Interviewer: The target is the PTS glucose transporter subunit IIB from Mycoplasmatota, possibly just one domain of it: MNFKIKLKIVFLSIITLGFIWIKWSKESKNQGNTIYQSKKSGINVNRLLEYIGKDNIKHISNTSSRLVVEIINPEEIQIENIKKLGKVSGIMLNSKKLSIILNEYTSAVKEELELLRGK

The starting design is an 83-residue minibinder: DDYDYELGQKVNVKIFAIDKDGKTYTFITIGIVIDPENLIVELTFEFKGNEFSAVVDFEGKIVELFFKDKKTGEWYSFIAILI

The two are predicted to dock like this:
């Protein structure tokens, strides 16, 4: 058995021990990997807007499982408070974007966040 | 437009893991470029007996990662640097 194949098998077998909910889509975006979307946001979106900063948002988009917020100043993001909102299983922050893993709540949170920031 | 990367290219990623006591741990792992134009990298690594797998946007070559262990509710914090 090839070492690369053996390593891959071991890696896939261990993945369930320290669970991180990252859904990796096939090359076709969401075409056979559609995540069920909740009609309710499941979190306090007013608080989320406060923790990002209303004036800190350039653009909001999403994948099937991640809310993606293009931001002005990453230092204004209140990461520890976002962790406490519930339904959040992961956060990624680079110099330009904040990504929040909300899974089934993604679409509802995005819609409510757009309404709150855009009046 | 990043001309340095190709689809499926293996890249080195430096991981700084920060535990609850503020101690840092440093190691290098291999990521696989899955979108070279947007610098999207599939990243997998192990820390303290847990395995982490993520599709990561490395724009700016540095990203902060926070993952919740679904079983324990504990958060893990990392800084990932594309080398």
């Amino acid at each position: 058995m090839n070492f690369k194949i053996k390593l891959k098998i071991v890696f896939l077998s261990i993945i369930t021990l320290g669970f991180i909910w990252i859904k990796w889509s096939k090359e076709s975006k969401n075409q056979g990997n559609t995540i069920y979307q909740s009609k309710k946001s499941g979190i306090n979106v007013n608080r989320l807007l406060e923790y990002i900063g209303k004036d800190n948002i350039k653009h909001i988009s999403n994948t099937s499982s991640r809310l993606v917020v293009e931001i002005i100043n990453p230092e204004e993001i209140q990461i520890e408070n976002i962790k406490k909102l519930g339904k959040v299983s992961g956060i990624m922050l680079n110099s330009k974007k904040l990504s929040i893993i909300l899974n089934e709540y993604t679409s509802a949170v995005k819609e409510e966040l757009e309404l709150l920031r855009g009046k | 437009d990043d001309y340095d990367y190709e689809l499926g290219q293996k890249v080195n990623v430096k991981i700084f893991a920060i535990d609850k006591d503020g101690k840092t741990y440093t190691f290098i792992t291999i990521g696989i470029v899955i979108d070279p134009e947007n610098l999207i990298v599939e990243l997998t690594f192990e820390f303290k007996g847990n395995e982490f797998s993520a599709v990561v946007d490395f724009e700016g070559k540095i990203v902060e990662l926070f993952f919740k262990d679904k079983k324990t509710g504990e958060w893990y914090s990392f800084i990932a640097i594309l080398i």

How does it sit?

Designer: Its fifth strand pairs with the target's backbone at S89, I91 and L93. Binder F66 and W75 rest against target K83 and I91, while D57 and E59 form salt bridges with target K97 and K96. Every structure and outcome here is computed, with no lab measurement.

Interviewer: Take E51Y, E59L, G60N and W75Y. E51 and G60 graze the target, E59 pairs with its K96, and W75 covers its K83 and V88 through I91. Does this mutant bind more tightly?

Designer: No, predicted binding is far weaker, and no reliable pose emerges. Shrinking the broad tryptophan ring and removing a charge pair are both plausible causes.

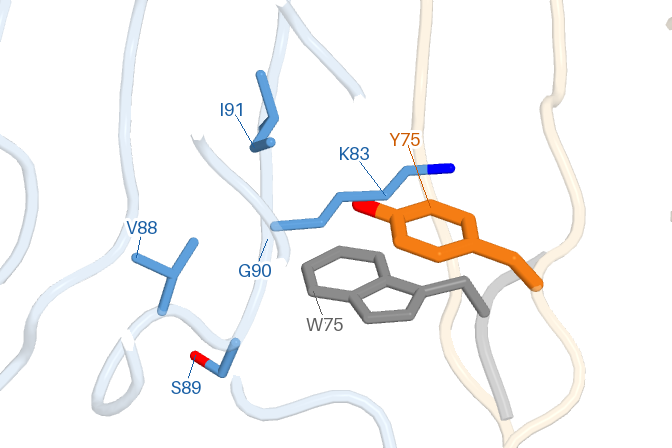
W75Y overlaid on the earlier pose by target K83 and V88 through I91, with the old side chain gray, the new orange and target residues blue. The close-ups each come from a single predicted structure, whose polar contacts are dashed; the text counts only contacts that most of the models share.

Interviewer: E42N and L65A: E42 has no steady contact, and L65 lies against target M92. Good idea or bad?

Designer: Bad; predicted binding drops. A65 only brushes target I91 and M92, and binder V63 leaves target N94. Alanine is probably too short to cover the methionine.

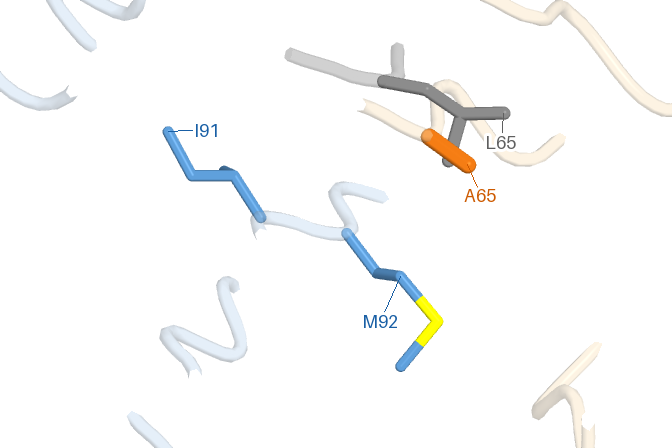
L65A beside target I91 and M92.

Interviewer: Do E51P, F52H, L65H and F67K strengthen binding? E51 skims the target, F52 touches its I20, L65 its M92, and F67 both.

Designer: No, modelled binding weakens. In a different pose, H52 meets target W24 and H65 keeps M92, but K67 hardly reaches S89 and G90. Polar groups may suit this greasy patch poorly.

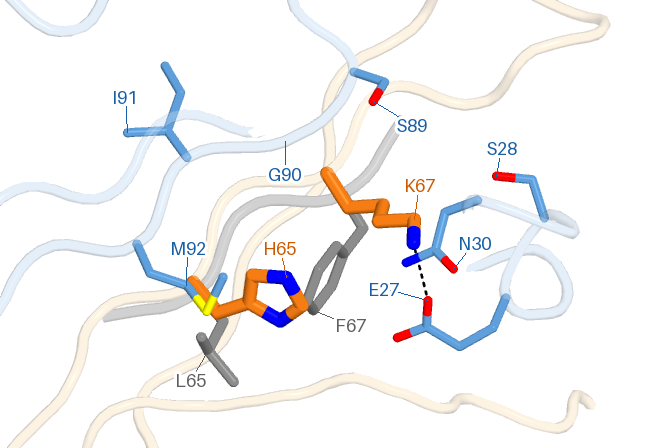
F67K and L65H near target S89 through M92, with the old binder overlaid on the new pose.

Interviewer: What do D57I and F67Y do to affinity? D57 bonds to target N94 and K97; F67 sits on I20 and M92.

Designer: They reduce predicted affinity sharply. I57 keeps the backbone bond to N94 and gains M92, but loses the salt bridge. Y67 merely grazes target S89 and I101, so its hydroxyl may disrupt the nonpolar fit.

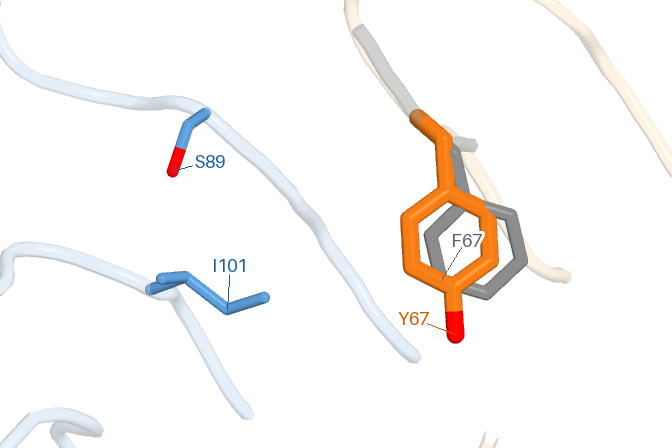
F67Y near target S89 and I101, with the old binder overlaid.

Interviewer: Rate E59D and F66W. E59 pairs with target K96, and F66 nestles against I79, K83 and I91.

Designer: Most likely neutral, by prediction, so the working design stays. D59 keeps the salt bridge, and W66 also reaches target L93, with no evident net benefit.

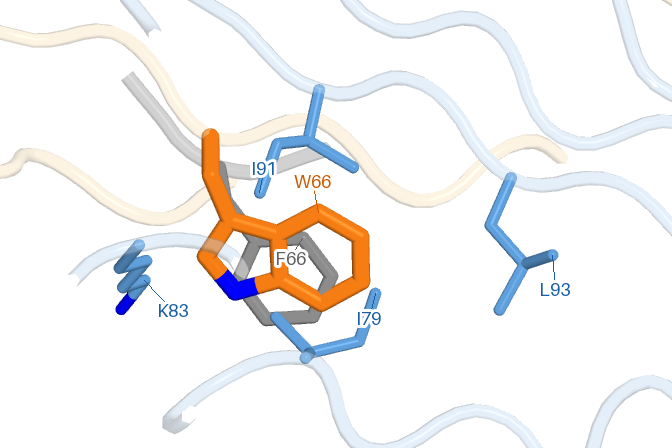
F66W among target I79, K83, I91 and L93.

Interviewer: E64 pairs its backbone with target L93, and W75 spans K83 and V88 through I91. Is binding tighter with E64F and W75K?

Designer: No, it is predicted to be much weaker, without a dependable pose. Lysine lacks the flat ring and may repel target K83, though E64F could contribute.

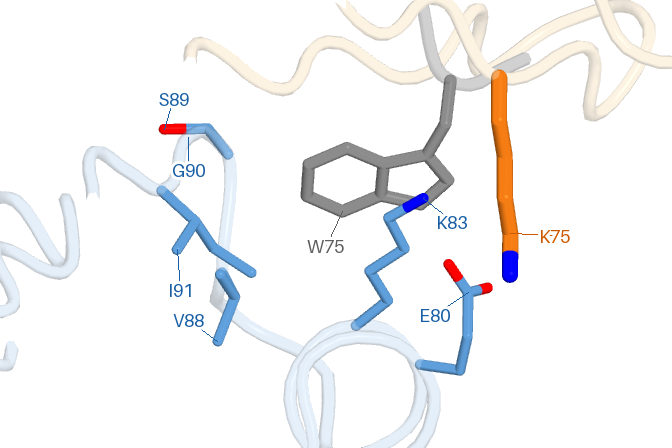
W75K overlaid on the earlier pose, near target E80, K83 and V88 through I91.

Interviewer: T44 makes no lasting contact, and F52 leans on target I20. Are T44Y and F52S a good idea?

Designer: A bad one; expected binding falls. The pose changes and neither new residue holds the target. Serine presumably cannot replace the ring's hydrophobic contact.

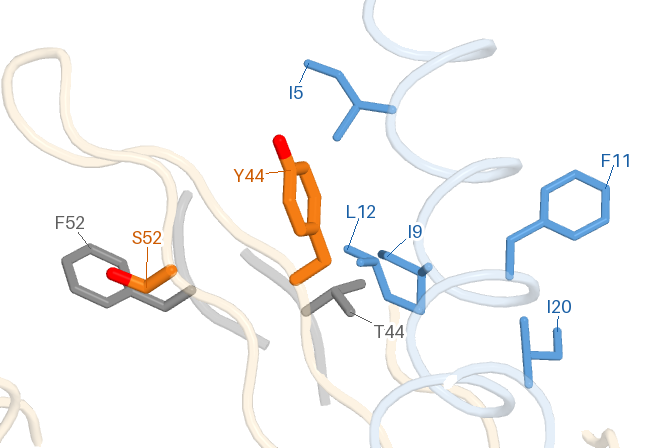
T44Y and F52S with target I5, I9, F11, L12 and I20.

Interviewer: Do V63Y, E64R, L65Q and K68L strengthen binding? In order, the old residues meet target N94, L93, M92 and S89.

Designer: No, computed binding gets far weaker. In a new pose, Y63 adds target P74, L93 and S95, R64 adds I79, and Q65 and L68 keep the old partners. These contacts don't explain the loss.

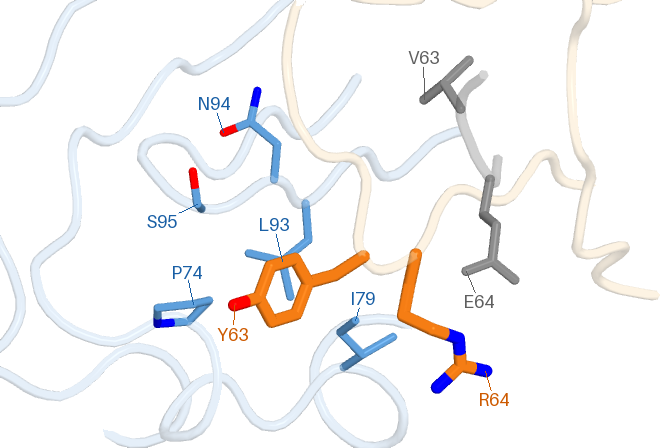
V63Y and E64R near target P74, I79 and L93 through S95, with the old binder overlaid.

Interviewer: What about affinity with F52I and E59G, at the contacts with target I20 and K96?

Designer: Predicted affinity goes down. I52 loses its hold and G59 just brushes target N94. Either the missing ring or the missing charge could be responsible.

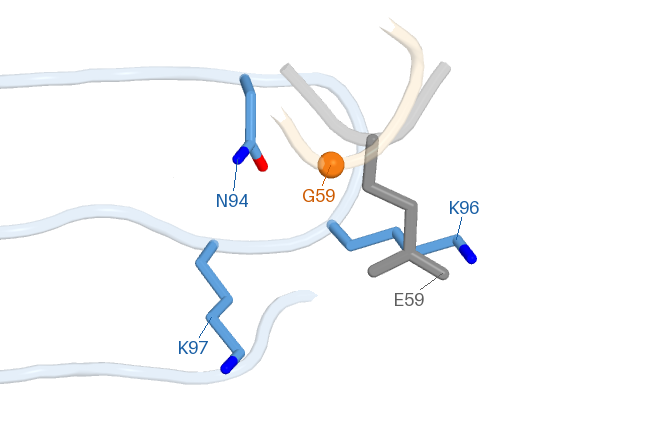
E59G near target N94, K96 and K97.

Interviewer: Rate A54V, D57N, V63R and W75Q. A54 grazes target M92, D57 bonds to N94 and K97, V63 touches N94, and W75 covers the patch around G90.

Designer: Very harmful in the prediction, with no trustworthy pose. Three different replacements of W75 now share that result, which implicates the tryptophan, although none comes alone.

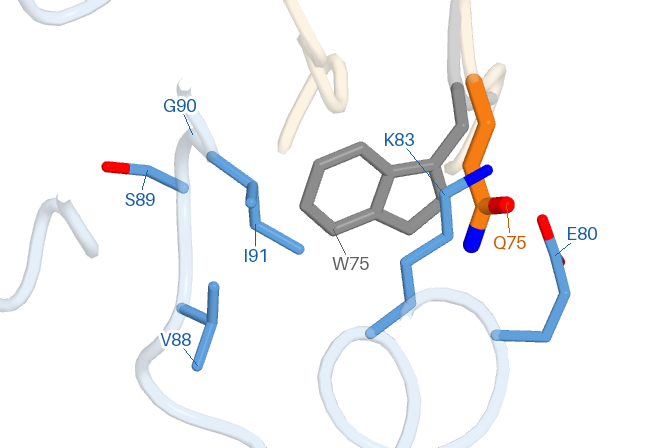
W75Q overlaid on the earlier pose, near target K83 and V88 through I91.

Interviewer: E59 holds target K96 and E64 the backbone of L93. Does a mutant with E59M and E64D bind more tightly?

Designer: No, modelled binding is weaker. D64 keeps the backbone bond, but M59 only skims target N94 and S95. Losing the acid beside K96 is a likely factor.

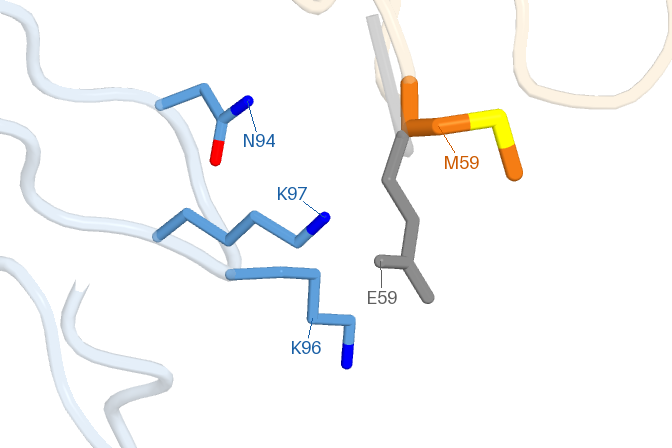
E59M near target N94, K96 and K97.

Interviewer: E51G and G60M, good or bad? E51 lightly touches target I14, I15 and G18, and G60 brushes S95.

Designer: Neither; predicted binding holds steady. G51 loses contact, M60 still brushes S95, and binder E59 picks up target N94. Both positions seem peripheral.

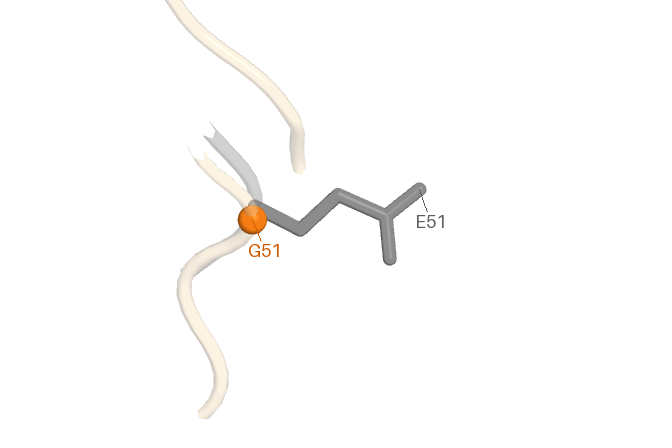
E51G with the old binder overlaid and no target residue close enough to draw.

Interviewer: Do F52Y, G60Y, F67L and S77N strengthen binding? F52 meets target I20, F67 meets I20 and M92, and G60 and S77 graze S95 and K83.

Designer: No, expected binding falls steeply. The binder repositions: Y60 reaches target K96 and N77 still grazes K83, but Y52 and L67 lose the phenylalanines' packing, which probably matters more.

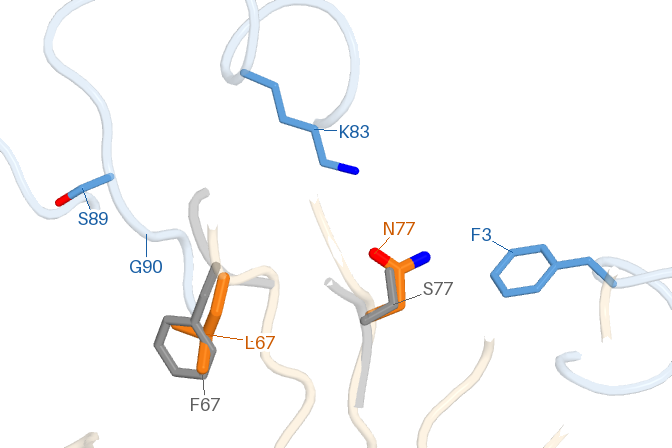
F67L and S77N near target F3, K83, S89 and G90, with the old binder overlaid.

Interviewer: What do A54L, E64V, F66L and D69E do? A54 grazes target M92, E64 bonds to L93, F66 touches I79, K83 and I91, and D69 has no steady partner.

Designer: They lower predicted affinity. The pose changes, with L54 and E69 off the target. Backbone pairing survives, but L66 loses side-chain contact with I91, suggesting leucine underfills that site.

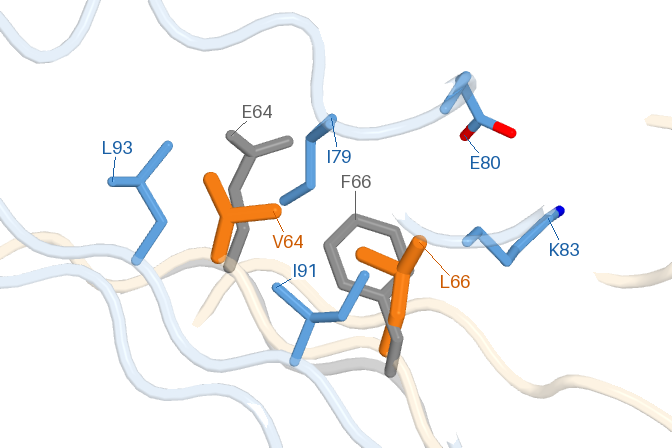
F66L and E64V near target I79, K83, I91 and L93, with the old binder overlaid.

Interviewer: Rate I40E, E59D, L65M and F66W. I40 has no steady contact, E59 pairs with target K96, L65 touches M92, and F66 touches I79, K83 and I91.

Designer: Beneficial by prediction, so this becomes the working design. In a different pose, W66 adds target L93, M65 stays on M92, and D59 touches K96 without a salt bridge. E59D with F66W was neutral, which points to L65M or I40E, perhaps in concert with them. E40 makes no steady contact; flexible methionine may fit M92 better.

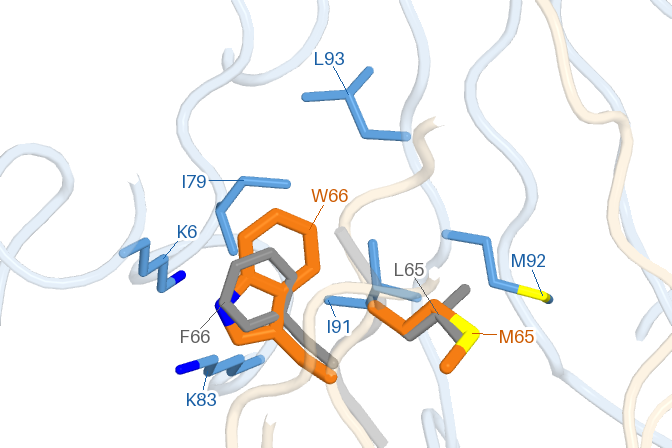
F66W and L65M near target I79, K83 and I91 through L93, with the old binder overlaid.

Interviewer: T44 has no steady partner, and W66 lies against target I79, K83, I91 and L93. Do T44L and W66E tighten binding?

Designer: No, computed binding is far weaker. L44 stays off the target. E66 forms a salt bridge with target K83 but sits near the like-charged E80 and gives up packing on I91 and L93. Binder F67 and W75 lose contacts too. A charge pair apparently cannot replace the ring.

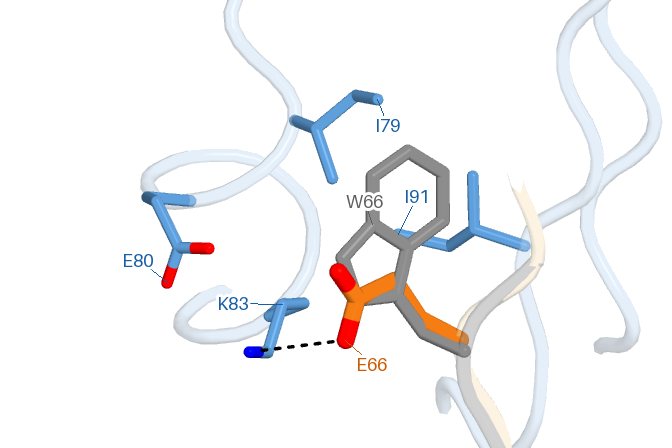
W66E among target I79, E80, K83 and I91, with the old binder overlaid.

Interviewer: Neither I34 nor K61 steadily touches the target. Are I34L and K61G a good idea?

Designer: Good; predicted affinity rises, and both are kept. L34 stays off the target and G61 grazes its N94. Binder G60 gains a backbone bond to target S95 and D57 settles against K97, while D59 slips off K96. Glycine may let the loop adjust, though I34L could also help.

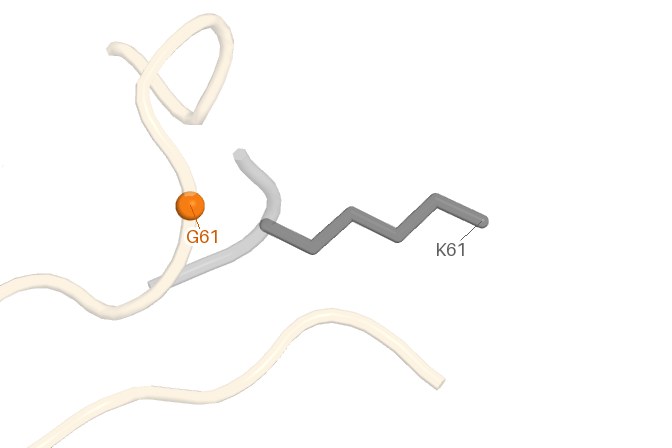
K61G with the old binder overlaid and no target residue close enough to draw.

Interviewer: Do D1G and D57A strengthen binding? D1 has no steady contact; D57 bonds to target N94 and forms a salt bridge with K97.

Designer: Yes, in the prediction, and both join the working design. G1 stays clear, and A57 keeps only the backbone bond to N94. Binder F27, I28 and A54 gain target W21, I20 and M92, while E40 and G60 lose bonds to target R66 and S95. A small side chain may allow better seating, but D57A isn't isolated.

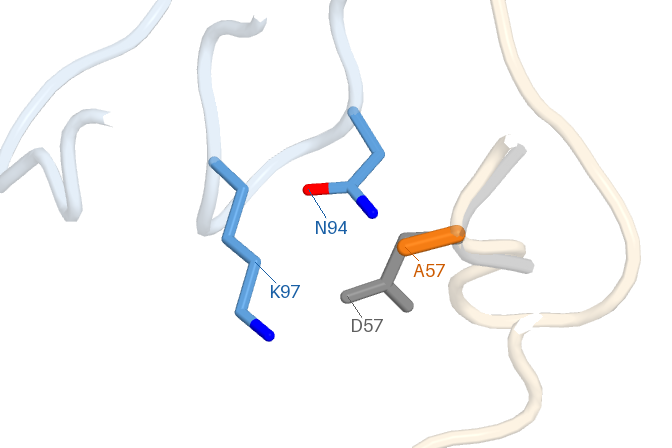
D57A near target N94 and K97, with the old binder overlaid.

Interviewer: What do K14R, I28E, E46R and I79Y do to affinity? K14 grazes target I20, I28 holds I20, W21 and K23, E46 pairs with K23, and binder I79 touches target K8 and I9.

Designer: They leave predicted affinity about the same, so none is kept. All four lose steady contact, while binder E40 pairs with target R66 and D59 bonds to N94 and K96. Either those gains compensate or the lost contacts contribute little.

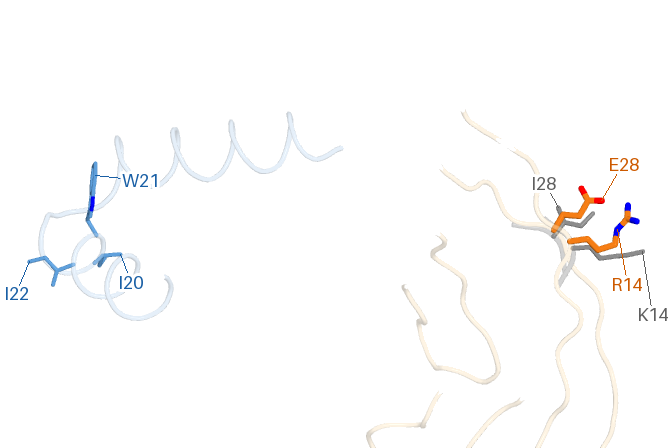
I28E and K14R near target I20, W21 and I22.

Interviewer: Which design is best overall?

Designer: The one carrying D1G, I34L, I40E, D57A, E59D, K61G, L65M and F66W. It has a confidently modelled interface and is predicted to bind far better than the start: GDYDYELGQKVNVKIFAIDKDGKTYTFITIGIVLDPENLEVELTFEFKGNEFSAVVAFDGGIVEMWFKDKKTGEWYSFIAILI

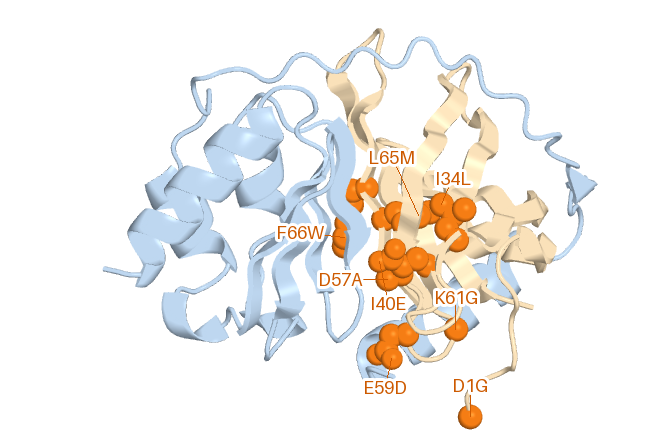
The final complex, with the target pale blue, the binder pale orange and changed side chains as orange spheres.

Interviewer: What does this target want from a binder?

Designer: The predictions favor a strand paired with target S89, I91 and L93 through binder positions 68, 66 and 64, surrounded by nonpolar side chains. That means a large aromatic at 66, tryptophan at 75 over target K83 and V88 through I91, methionine or leucine at 65, and phenylalanine at 67 against target M92. They also favor keeping F52, although it has no firm contact in the final pose.

Near target N94 through K97, they favor an acid at binder 59 and go along with small residues at 57 and 61. Avoid shrinking the aromatics or putting polar or charged groups at 65 through 67, bearing in mind that all these preferences come from mutations made in groups.